The target is a YCII-related domain-containing protein, or possibly one domain of it, and the binder is a 74-residue, three-helix miniprotein. Every structure and binding change described here comes from computation, not from experiment.

Target: MAEMQQWLYRIQPVRPEMLTDGPTPEEASITEQHFEYLQELMGKGIVIMAGRTQNTGYSSFGIIVFKAENEDAARAIMHNDPAIRQRQFRAELFPYRIALLEPGNV

Starting design: DLPRLLRYARAYLRWAPGALFNGGPRPSPRALANMERTIEALMRQLSAHPDDPEARRVLRAYRRVYRELRRRRR

Backbone model:
Amino acid sequence: MAEMQQWLYRIQPVRPEMLTDGPTPEEASITEQHFEYLQELMGKGIVIMAGRTQNTGYSSFGIIVFKAENEDAARAIMHNDPAIRQRQFRAELFPYRIALLEPGNV
Amino acid sequence: DLPRLLRYARAYLRWAPGALFNGGPRPSPRALANMERTIEALMRQLSAHPDDPEARRVLRAYRRVYRELRRRRR
Repeated sequence: MAEMQQWLYRIQPVRPEMLTDGPTPEEASITEQHFEYLQELMGKGIVIMAGRTQNTGYSSFGIIVFKAENEDAARAIMHNDPAIRQRQFRAELFPYRIALLEPGNV
Repeated sequence: DLPRLLRYARAYLRWAPGALFNGGPRPSPRALANMERTIEALMRQLSAHPDDPEARRVLRAYRRVYRELRRRRR
């Protein structure tokens, strides 16, 4: 009975001015590709949630919580993200566990 | 080229000035100044394609956003 593992990657902009000063048009285009990638994965049951902090300082970050068979698969999902592949975001991958989730509270 | 310009201009309109229309966090004065300069540059580029219907449509959307951005900076 093989069950998919849960993973998280945290993202932050490589250029911090993207948040403090706003994105460039090219950065906005990559952001759209990134969003479309996550929507596609969510439709396939892979991405469980995606979100970001709403502050603009250095402590800001986004997270993507998702399923993958193993670490190599999880790393491939992270590196295929257009914003990571095009070096707009740096990212770090973590094994993860959803301890509590209540869809009705959103 | 025009396809690239349209992709960038539509994406920028969606993701950069969202706070102006979506009720998100208020952009800083620095972010507003950068947005104004970027919008002005994109409007100039779009105006160079007066016969393209999509460029005209995007330019009209940009004019509306530009008016709102200028109002907020006053």

The binder's first helix lays Tyr8, Ala11, Tyr12, Trp15 and Ala16 along the target between Pro23 and Phe35. From its second helix, Arg30 and Ala31 meet target Asp21, while Thr38 and Leu42 meet target Pro25. This design is the first lead.

## Round 1: Y8F

Binder Tyr8 rests against target Pro25, Glu26 and Ser29. Would passing over Y8F mean missing a better binder?

Prediction: No, binding declines sharply.

The model cannot place this variant reliably. Only a hydroxyl is removed, which suggests that a wholly nonpolar ring is unwelcome beside Glu26 and Ser29.

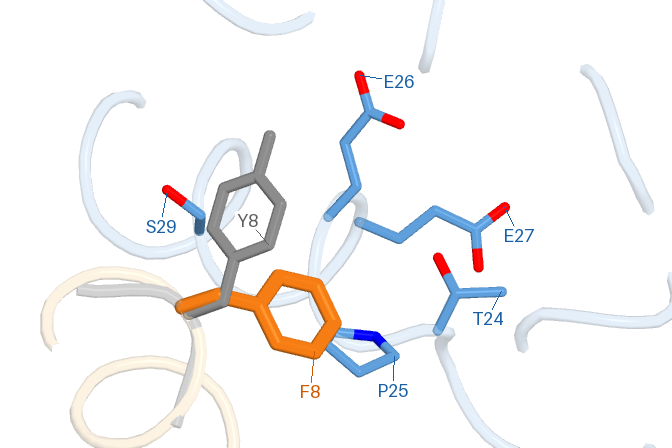
Y8F overlaid on the earlier pose near target Pro25, Glu26 and Ser29, with the old side chain gray, the new one orange and target residues blue. Dashes in these pictures mark polar contacts in a single prediction; the description keeps to bonds found in a majority of the models.

## Round 2: Y8D

The same binder tyrosine becomes a short, acidic aspartate. Is Y8D favourable or unfavourable for binding?

Prediction: Favourable. It becomes the current lead.

Asp8 still touches target Pro25 and Glu26. Binder Trp15 leaves target Ala28, Thr31 and Glu32 for Gly22 and Pro23. A compact polar residue may let the helix settle better, despite the neighbouring acid.

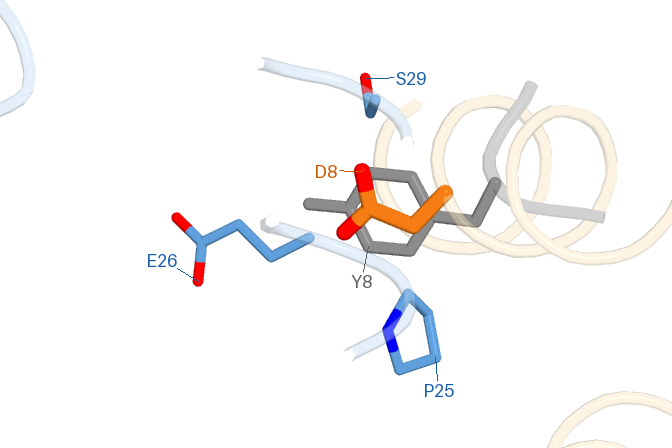
Y8D beside target Pro25, Glu26 and Ser29.

## Round 3: A31M

Binder Ala31, in the second helix, touches target Asp21. Does A31M make a weaker binder?

Prediction: A stronger one, in fact. A31M joins Y8D in the current lead.

Met31 has the same partner. Its longer, flexible side chain probably covers that part of the target more fully.

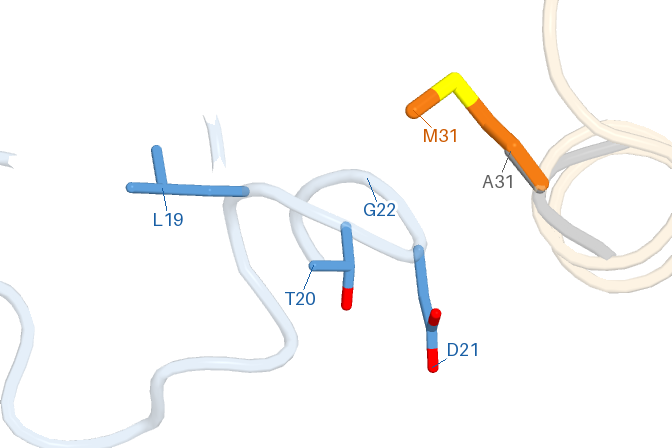
A31M beside target Leu19, Thr20, Asp21 and Gly22.

## Round 4: P3A, R26P, M31R, D52S

Of these binder residues, only Met31 has a steady partner, target Asp21. How does the combination compare with the current lead?

Prediction: It probably underperforms by a wide margin.

Arg31 stays against Asp21 and adds a hydrogen bond to the backbone of target Leu19, while the others remain out of contact. These contacts do not explain the loss, and no single substitution can be blamed.

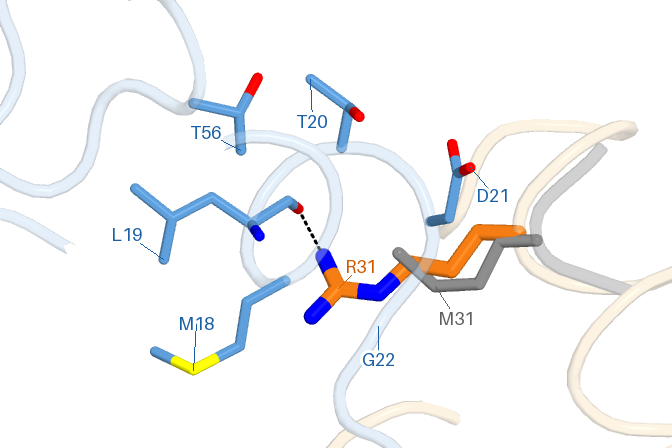
M31R beside target Met18 through Gly22 and Thr56.

## Round 5: R73M

Binder Arg73, near the end of the third helix, has no lasting target contact. Is R73M worth keeping?

Prediction: No, binding falls steeply.

No dependable pose emerges, and the contacts offer no explanation.

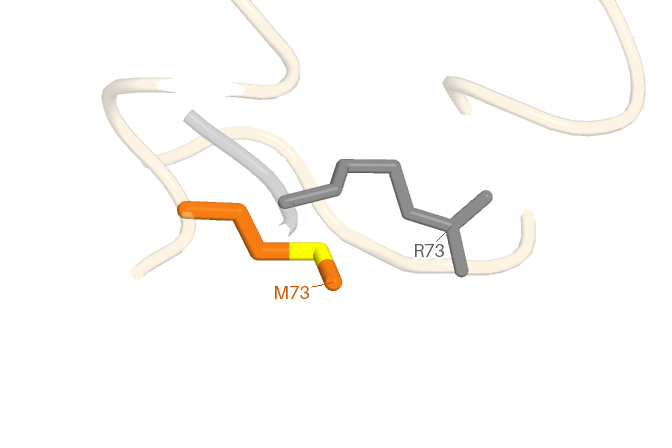
R73M overlaid on the earlier pose, with no target residue nearby.

## Round 6: R26P

Binder Arg26 sits in a loop, with no steady target partner. Is R26P alone favourable or unfavourable?

Prediction: Neither; it looks neutral, and the current lead stays.

The proline also stays clear of the target. The loss in round 4 therefore seems to require at least one of the other substitutions.

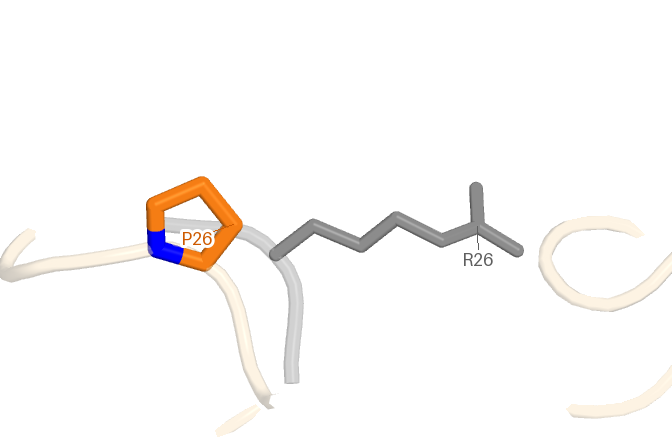
R26P, with no target residue in range.

## Round 7: A19T

Binder Ala19, in the first helix, makes no regular target contact. Does A19T weaken binding?

Prediction: No, it is about equivalent, and is not adopted.

Thr19 finds no partner either, so its hydroxyl presumably adds nothing.

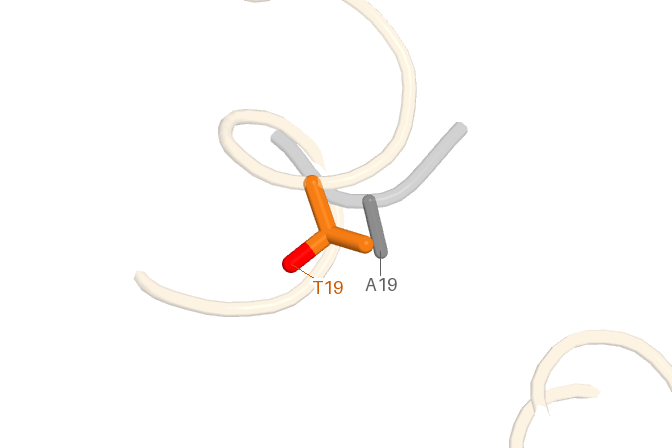
A19T, with no target residue close by.

## Round 8: P3R, D8L, M31G, T38V

Binder Pro3 is off the interface, Asp8 touches target Pro25 and Glu26, Met31 touches Asp21, and Thr38 touches Pro25. How does this variant compare with the current lead?

Prediction: It probably underperforms.

Leu8 and Val38 keep those partners, but Gly31 only grazes Asp21. The binder shifts: Trp15 trades target Gly22 and Pro23 for Thr31, Glu32 and Phe35, and Leu42 loses target Pro25. Removing the methionine and the polar group at position 8 could both matter, but their effects cannot be separated.

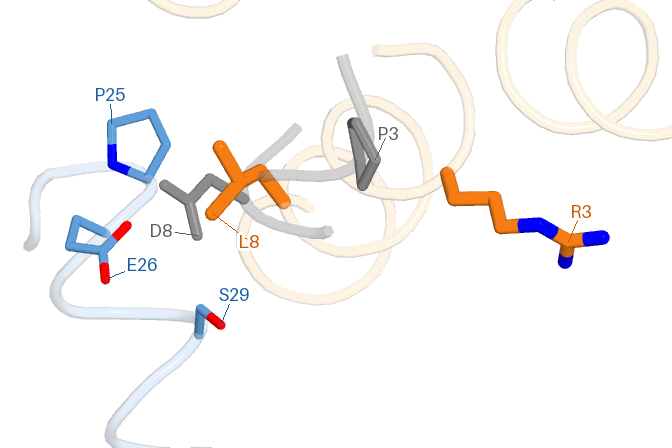
D8L and P3R, with target Pro25, Glu26 and Ser29.

## Round 9: G24P

Binder Gly24 is a loop residue without a steady target contact. Would dropping G24P sacrifice a better binder?

Prediction: No, it binds about the same.

The proline gains no contact, and the loop apparently tolerates its stiffer backbone.

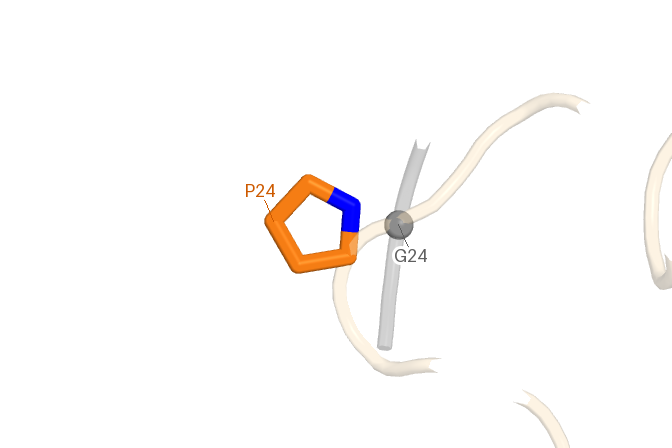
G24P, with no target residue near enough to draw.

## Round 10: E40R

Binder Glu40, in the second helix, does not engage the target. Does reversing its charge with E40R help or hurt?

Prediction: Neither, so the current lead stands.

Arg40 is probably too far from the target's acids to benefit from them.

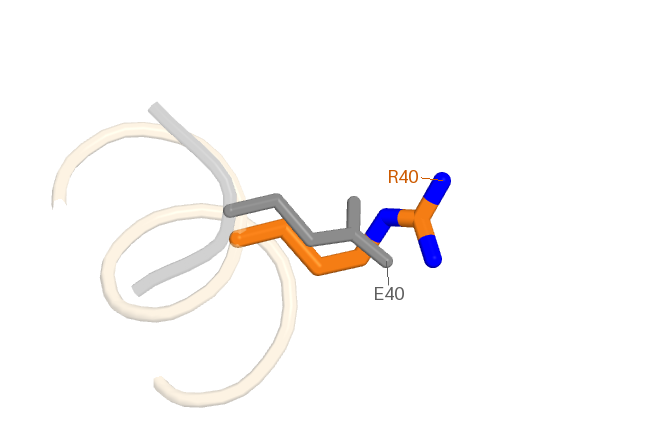
E40R, with no target residue in the vicinity.

## Round 11: D8Y, A11G, Y12I, R30H

Binder Asp8 touches target Pro25 and Glu26, and Ala11 touches Ala28, Ser29 and Glu32. Binder Tyr12 spans target Pro23, Thr24, Pro25 and Ala28, while Arg30 forms a salt bridge with Asp21. Do these substitutions make a weaker binder?

Prediction: Yes, far weaker.

The model finds no convincing placement. D8Y undoes an earlier gain, glycine can loosen a helix, isoleucine lacks tyrosine's broad face, and histidine is usually uncharged. Any of these may contribute.

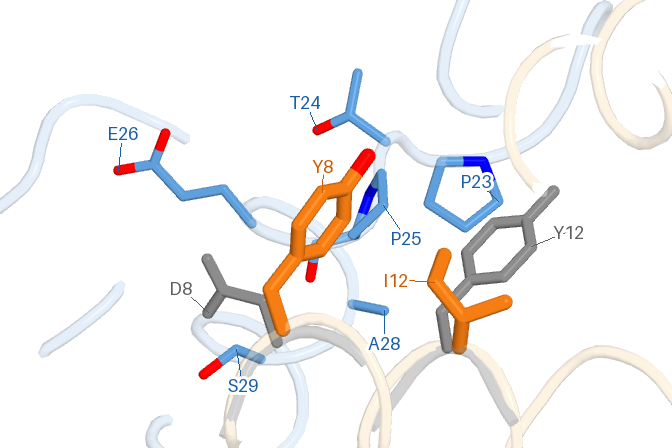
Y12I and D8Y overlaid on the earlier pose, beside target Pro23 through Glu26, Ala28 and Ser29.

## Round 12: A11Q

Binder Ala11 lies against target Ala28, Ser29 and Glu32. How does A11Q measure up to the current lead?

Prediction: It probably falls far short.

The variant cannot be positioned with confidence. The helices may approach too closely here to admit glutamine.

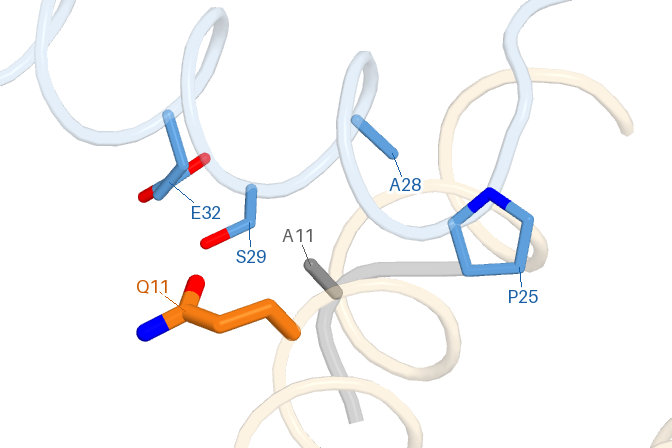
A11Q beside target Pro25, Ala28, Ser29 and Glu32.

## Round 13: D8N

Binder Asp8 meets target Pro25 and Glu26. Would leaving out D8N, which removes its charge, forfeit a gain?

Prediction: No, binding is about the same, and Asp8 stays.

Asn8 keeps both partners, although binder Arg7 loses a hydrogen bond to target Ser29 and Ala11 loses contact with target Glu32. Small size and polarity appear to matter more at position 8 than negative charge.

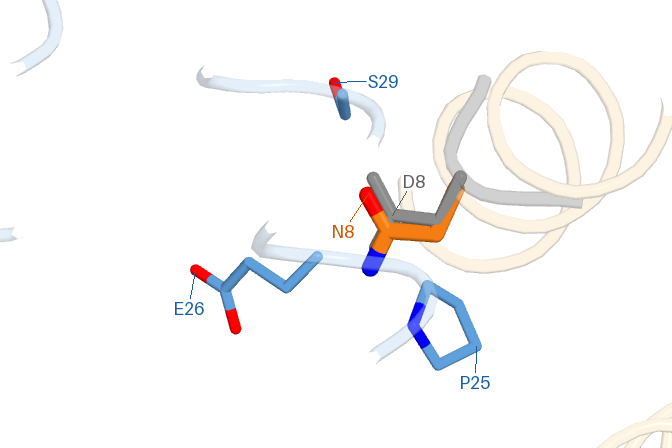
D8N beside target Pro25, Glu26 and Ser29.

## Round 14: M31H

Binder Met31 leans on target Asp21. Is M31H favourable or unfavourable?

Prediction: Unfavourable.

His31 reaches target Gly22 as well as Asp21, so a wider reach is not enough. A rigid polar ring may fit this surface less well than a pliable nonpolar chain.

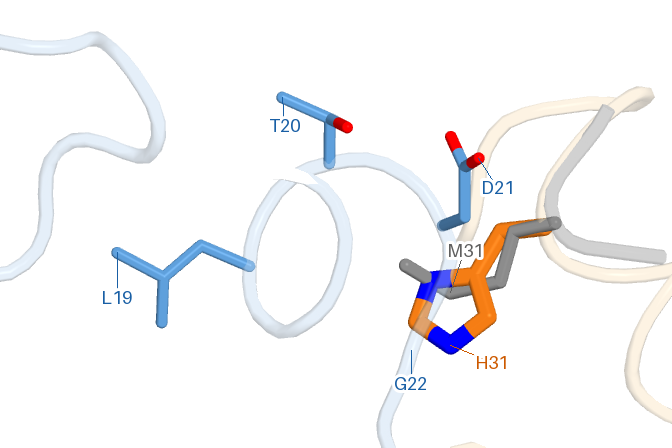
M31H beside target Leu19, Thr20, Asp21 and Gly22.

## Round 15: R14P

Binder Arg14, in the first helix, forms a salt bridge with target Glu32. Does R14P weaken binding?

Prediction: Yes, greatly.

Pro14 has no steady partner, and binder Ala11 also loses Glu32. Proline both removes the charge and tends to disrupt helices, so the salt bridge may be only part of the cost.

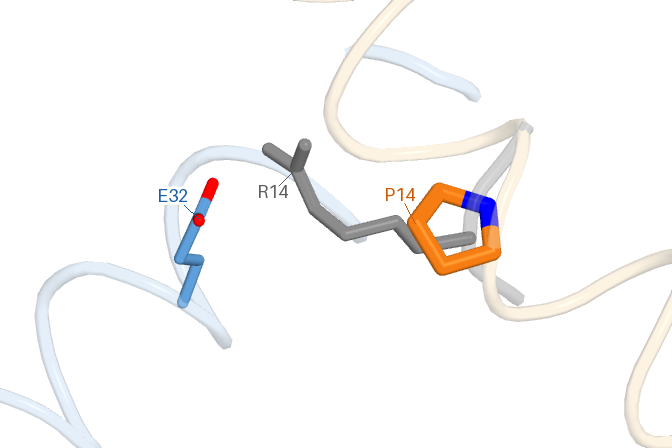
R14P beside target Glu32.

## Round 16: A11N

Binder Ala11, facing target Ala28, Ser29 and Glu32, becomes asparagine. How does A11N compare with the current lead?

Prediction: It probably does much worse.

Asn11 keeps these partners and hydrogen-bonds to Ser29, while binder Arg7 loses its own bond to that serine. The Arg7 bond was dispensable in round 13, so crowding or asparagine's poor helix-forming tendency seems a likelier cause.

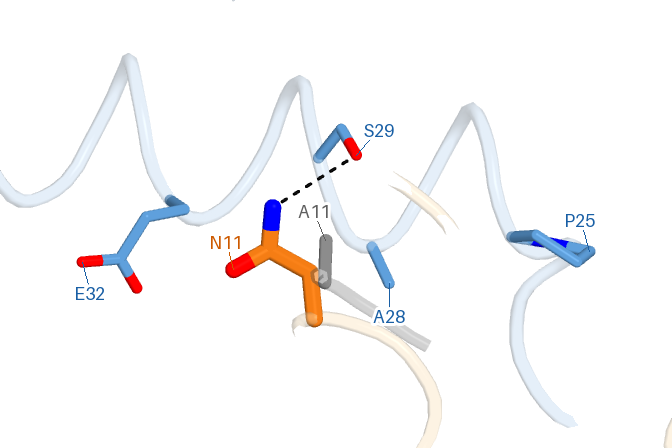
A11N beside target Pro25, Ala28, Ser29 and Glu32.

## Round 17: D1S, P17A, N22Y, Y62A

Binder Asp1 and Asn22 lie in loops, Pro17 in the first helix and Tyr62 in the third. None steadily touches the target. Would discarding this set mean missing a better binder?

Prediction: Yes, it binds better. All four enter the current lead.

The new residues also lack steady contacts, so the gain has no direct explanation at the interface. Replacing a helical proline might steady the fold, but no substitution is tested alone.

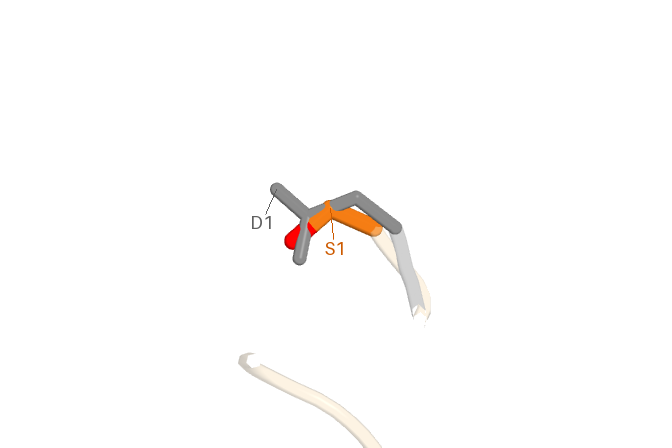
D1S, with no target residue close enough to show.

## Round 18: A11Y

Binder Ala11 still sits against target Ala28, Ser29 and Glu32. Is A11Y favourable or unfavourable?

Prediction: Strongly unfavourable.

Tyr11 touches the same residues and gains no new partner. Together with glutamine and asparagine, it suggests that this position has little room beyond a methyl group.

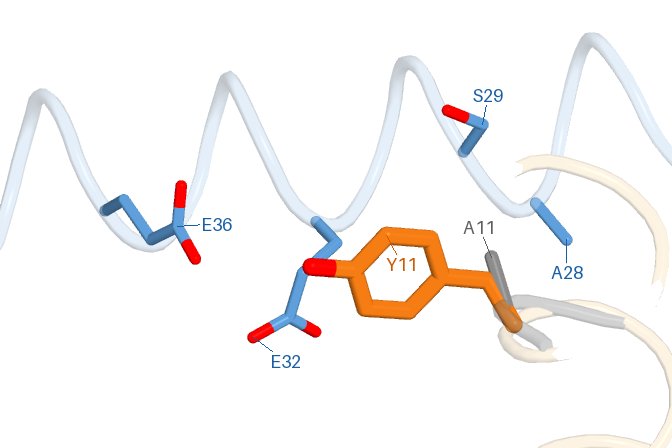
A11Y beside target Ala28, Ser29, Glu32 and Glu36.

## Round 19: D8Y, R30K, N34L, L42R

Binder Asp8 touches target Pro25 and Glu26 and now hydrogen-bonds to Ser29. Binder Arg30 forms its salt bridge with target Asp21, Asn34 hydrogen-bonds to that residue's backbone, and Leu42 touches target Pro25. Does this combination make a weaker binder?

Prediction: Yes, a much weaker one.

No trustworthy pose results. Lysine keeps a positive charge, but Leu34's side chain cannot hydrogen-bond, Arg42 puts charge at a nonpolar contact, and Tyr8 restores bulk. Their individual shares are unknown.

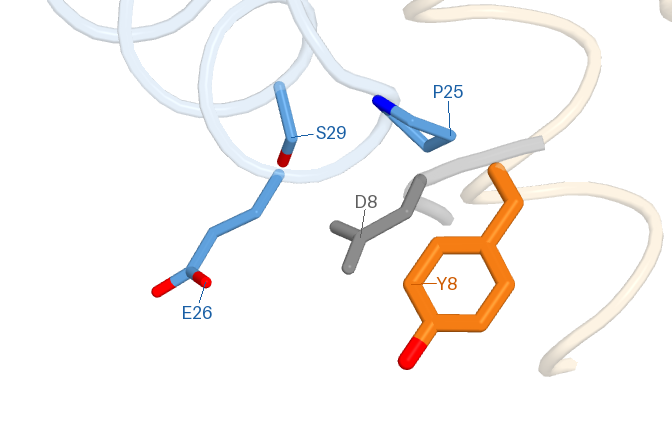
D8Y beside target Pro25, Glu26 and Ser29.

## The final design

The best design is the lead from round 17, carrying D1S, Y8D, P17A, N22Y, A31M and Y62A. It is predicted to bind far better than the start, and its interface is modelled with confidence.

Final design: SLPRLLRDARAYLRWAAGALFYGGPRPSPRMLANMERTIEALMRQLSAHPDDPEARRVLRAARRVYRELRRRRR

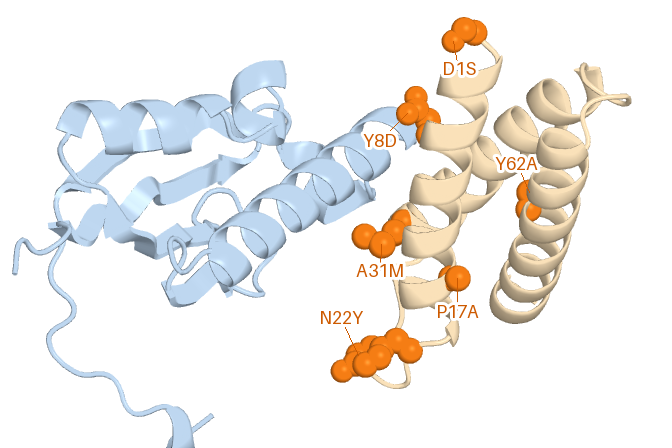
The final complex, with the target pale blue, the binder pale orange and side chains that differ from the start as orange spheres.

## What the target wants

The predictions favor two helices gripping the target between Asp21 and Glu32. The clearest preferences are a small polar residue, aspartate or asparagine, at binder position 8; alanine at 11, close against the target helix; and methionine at 31, over target Asp21 and Gly22.

In the final model, binder Tyr12, Trp15, Thr38 and Leu42 supply aromatic and nonpolar surface to the target stretch from Gly22 to Ala28. Binder Arg4, Arg14 and Arg30 pair with target Glu26, Glu32 and Asp21, respectively. Binder Arg7 hydrogen-bonds to target Ser29, and Asn34 to the backbone of target Asp21. Of these binder residues, only Arg14 is tested alone, so their exact requirements are less certain.

The predictions argue against aromatic rings at binder position 8, larger side chains at 11, proline at 14 and histidine at 31. Positions away from the interface often tolerate change, but R73M and the substitutions of round 17 show that they too can move predicted binding in either direction.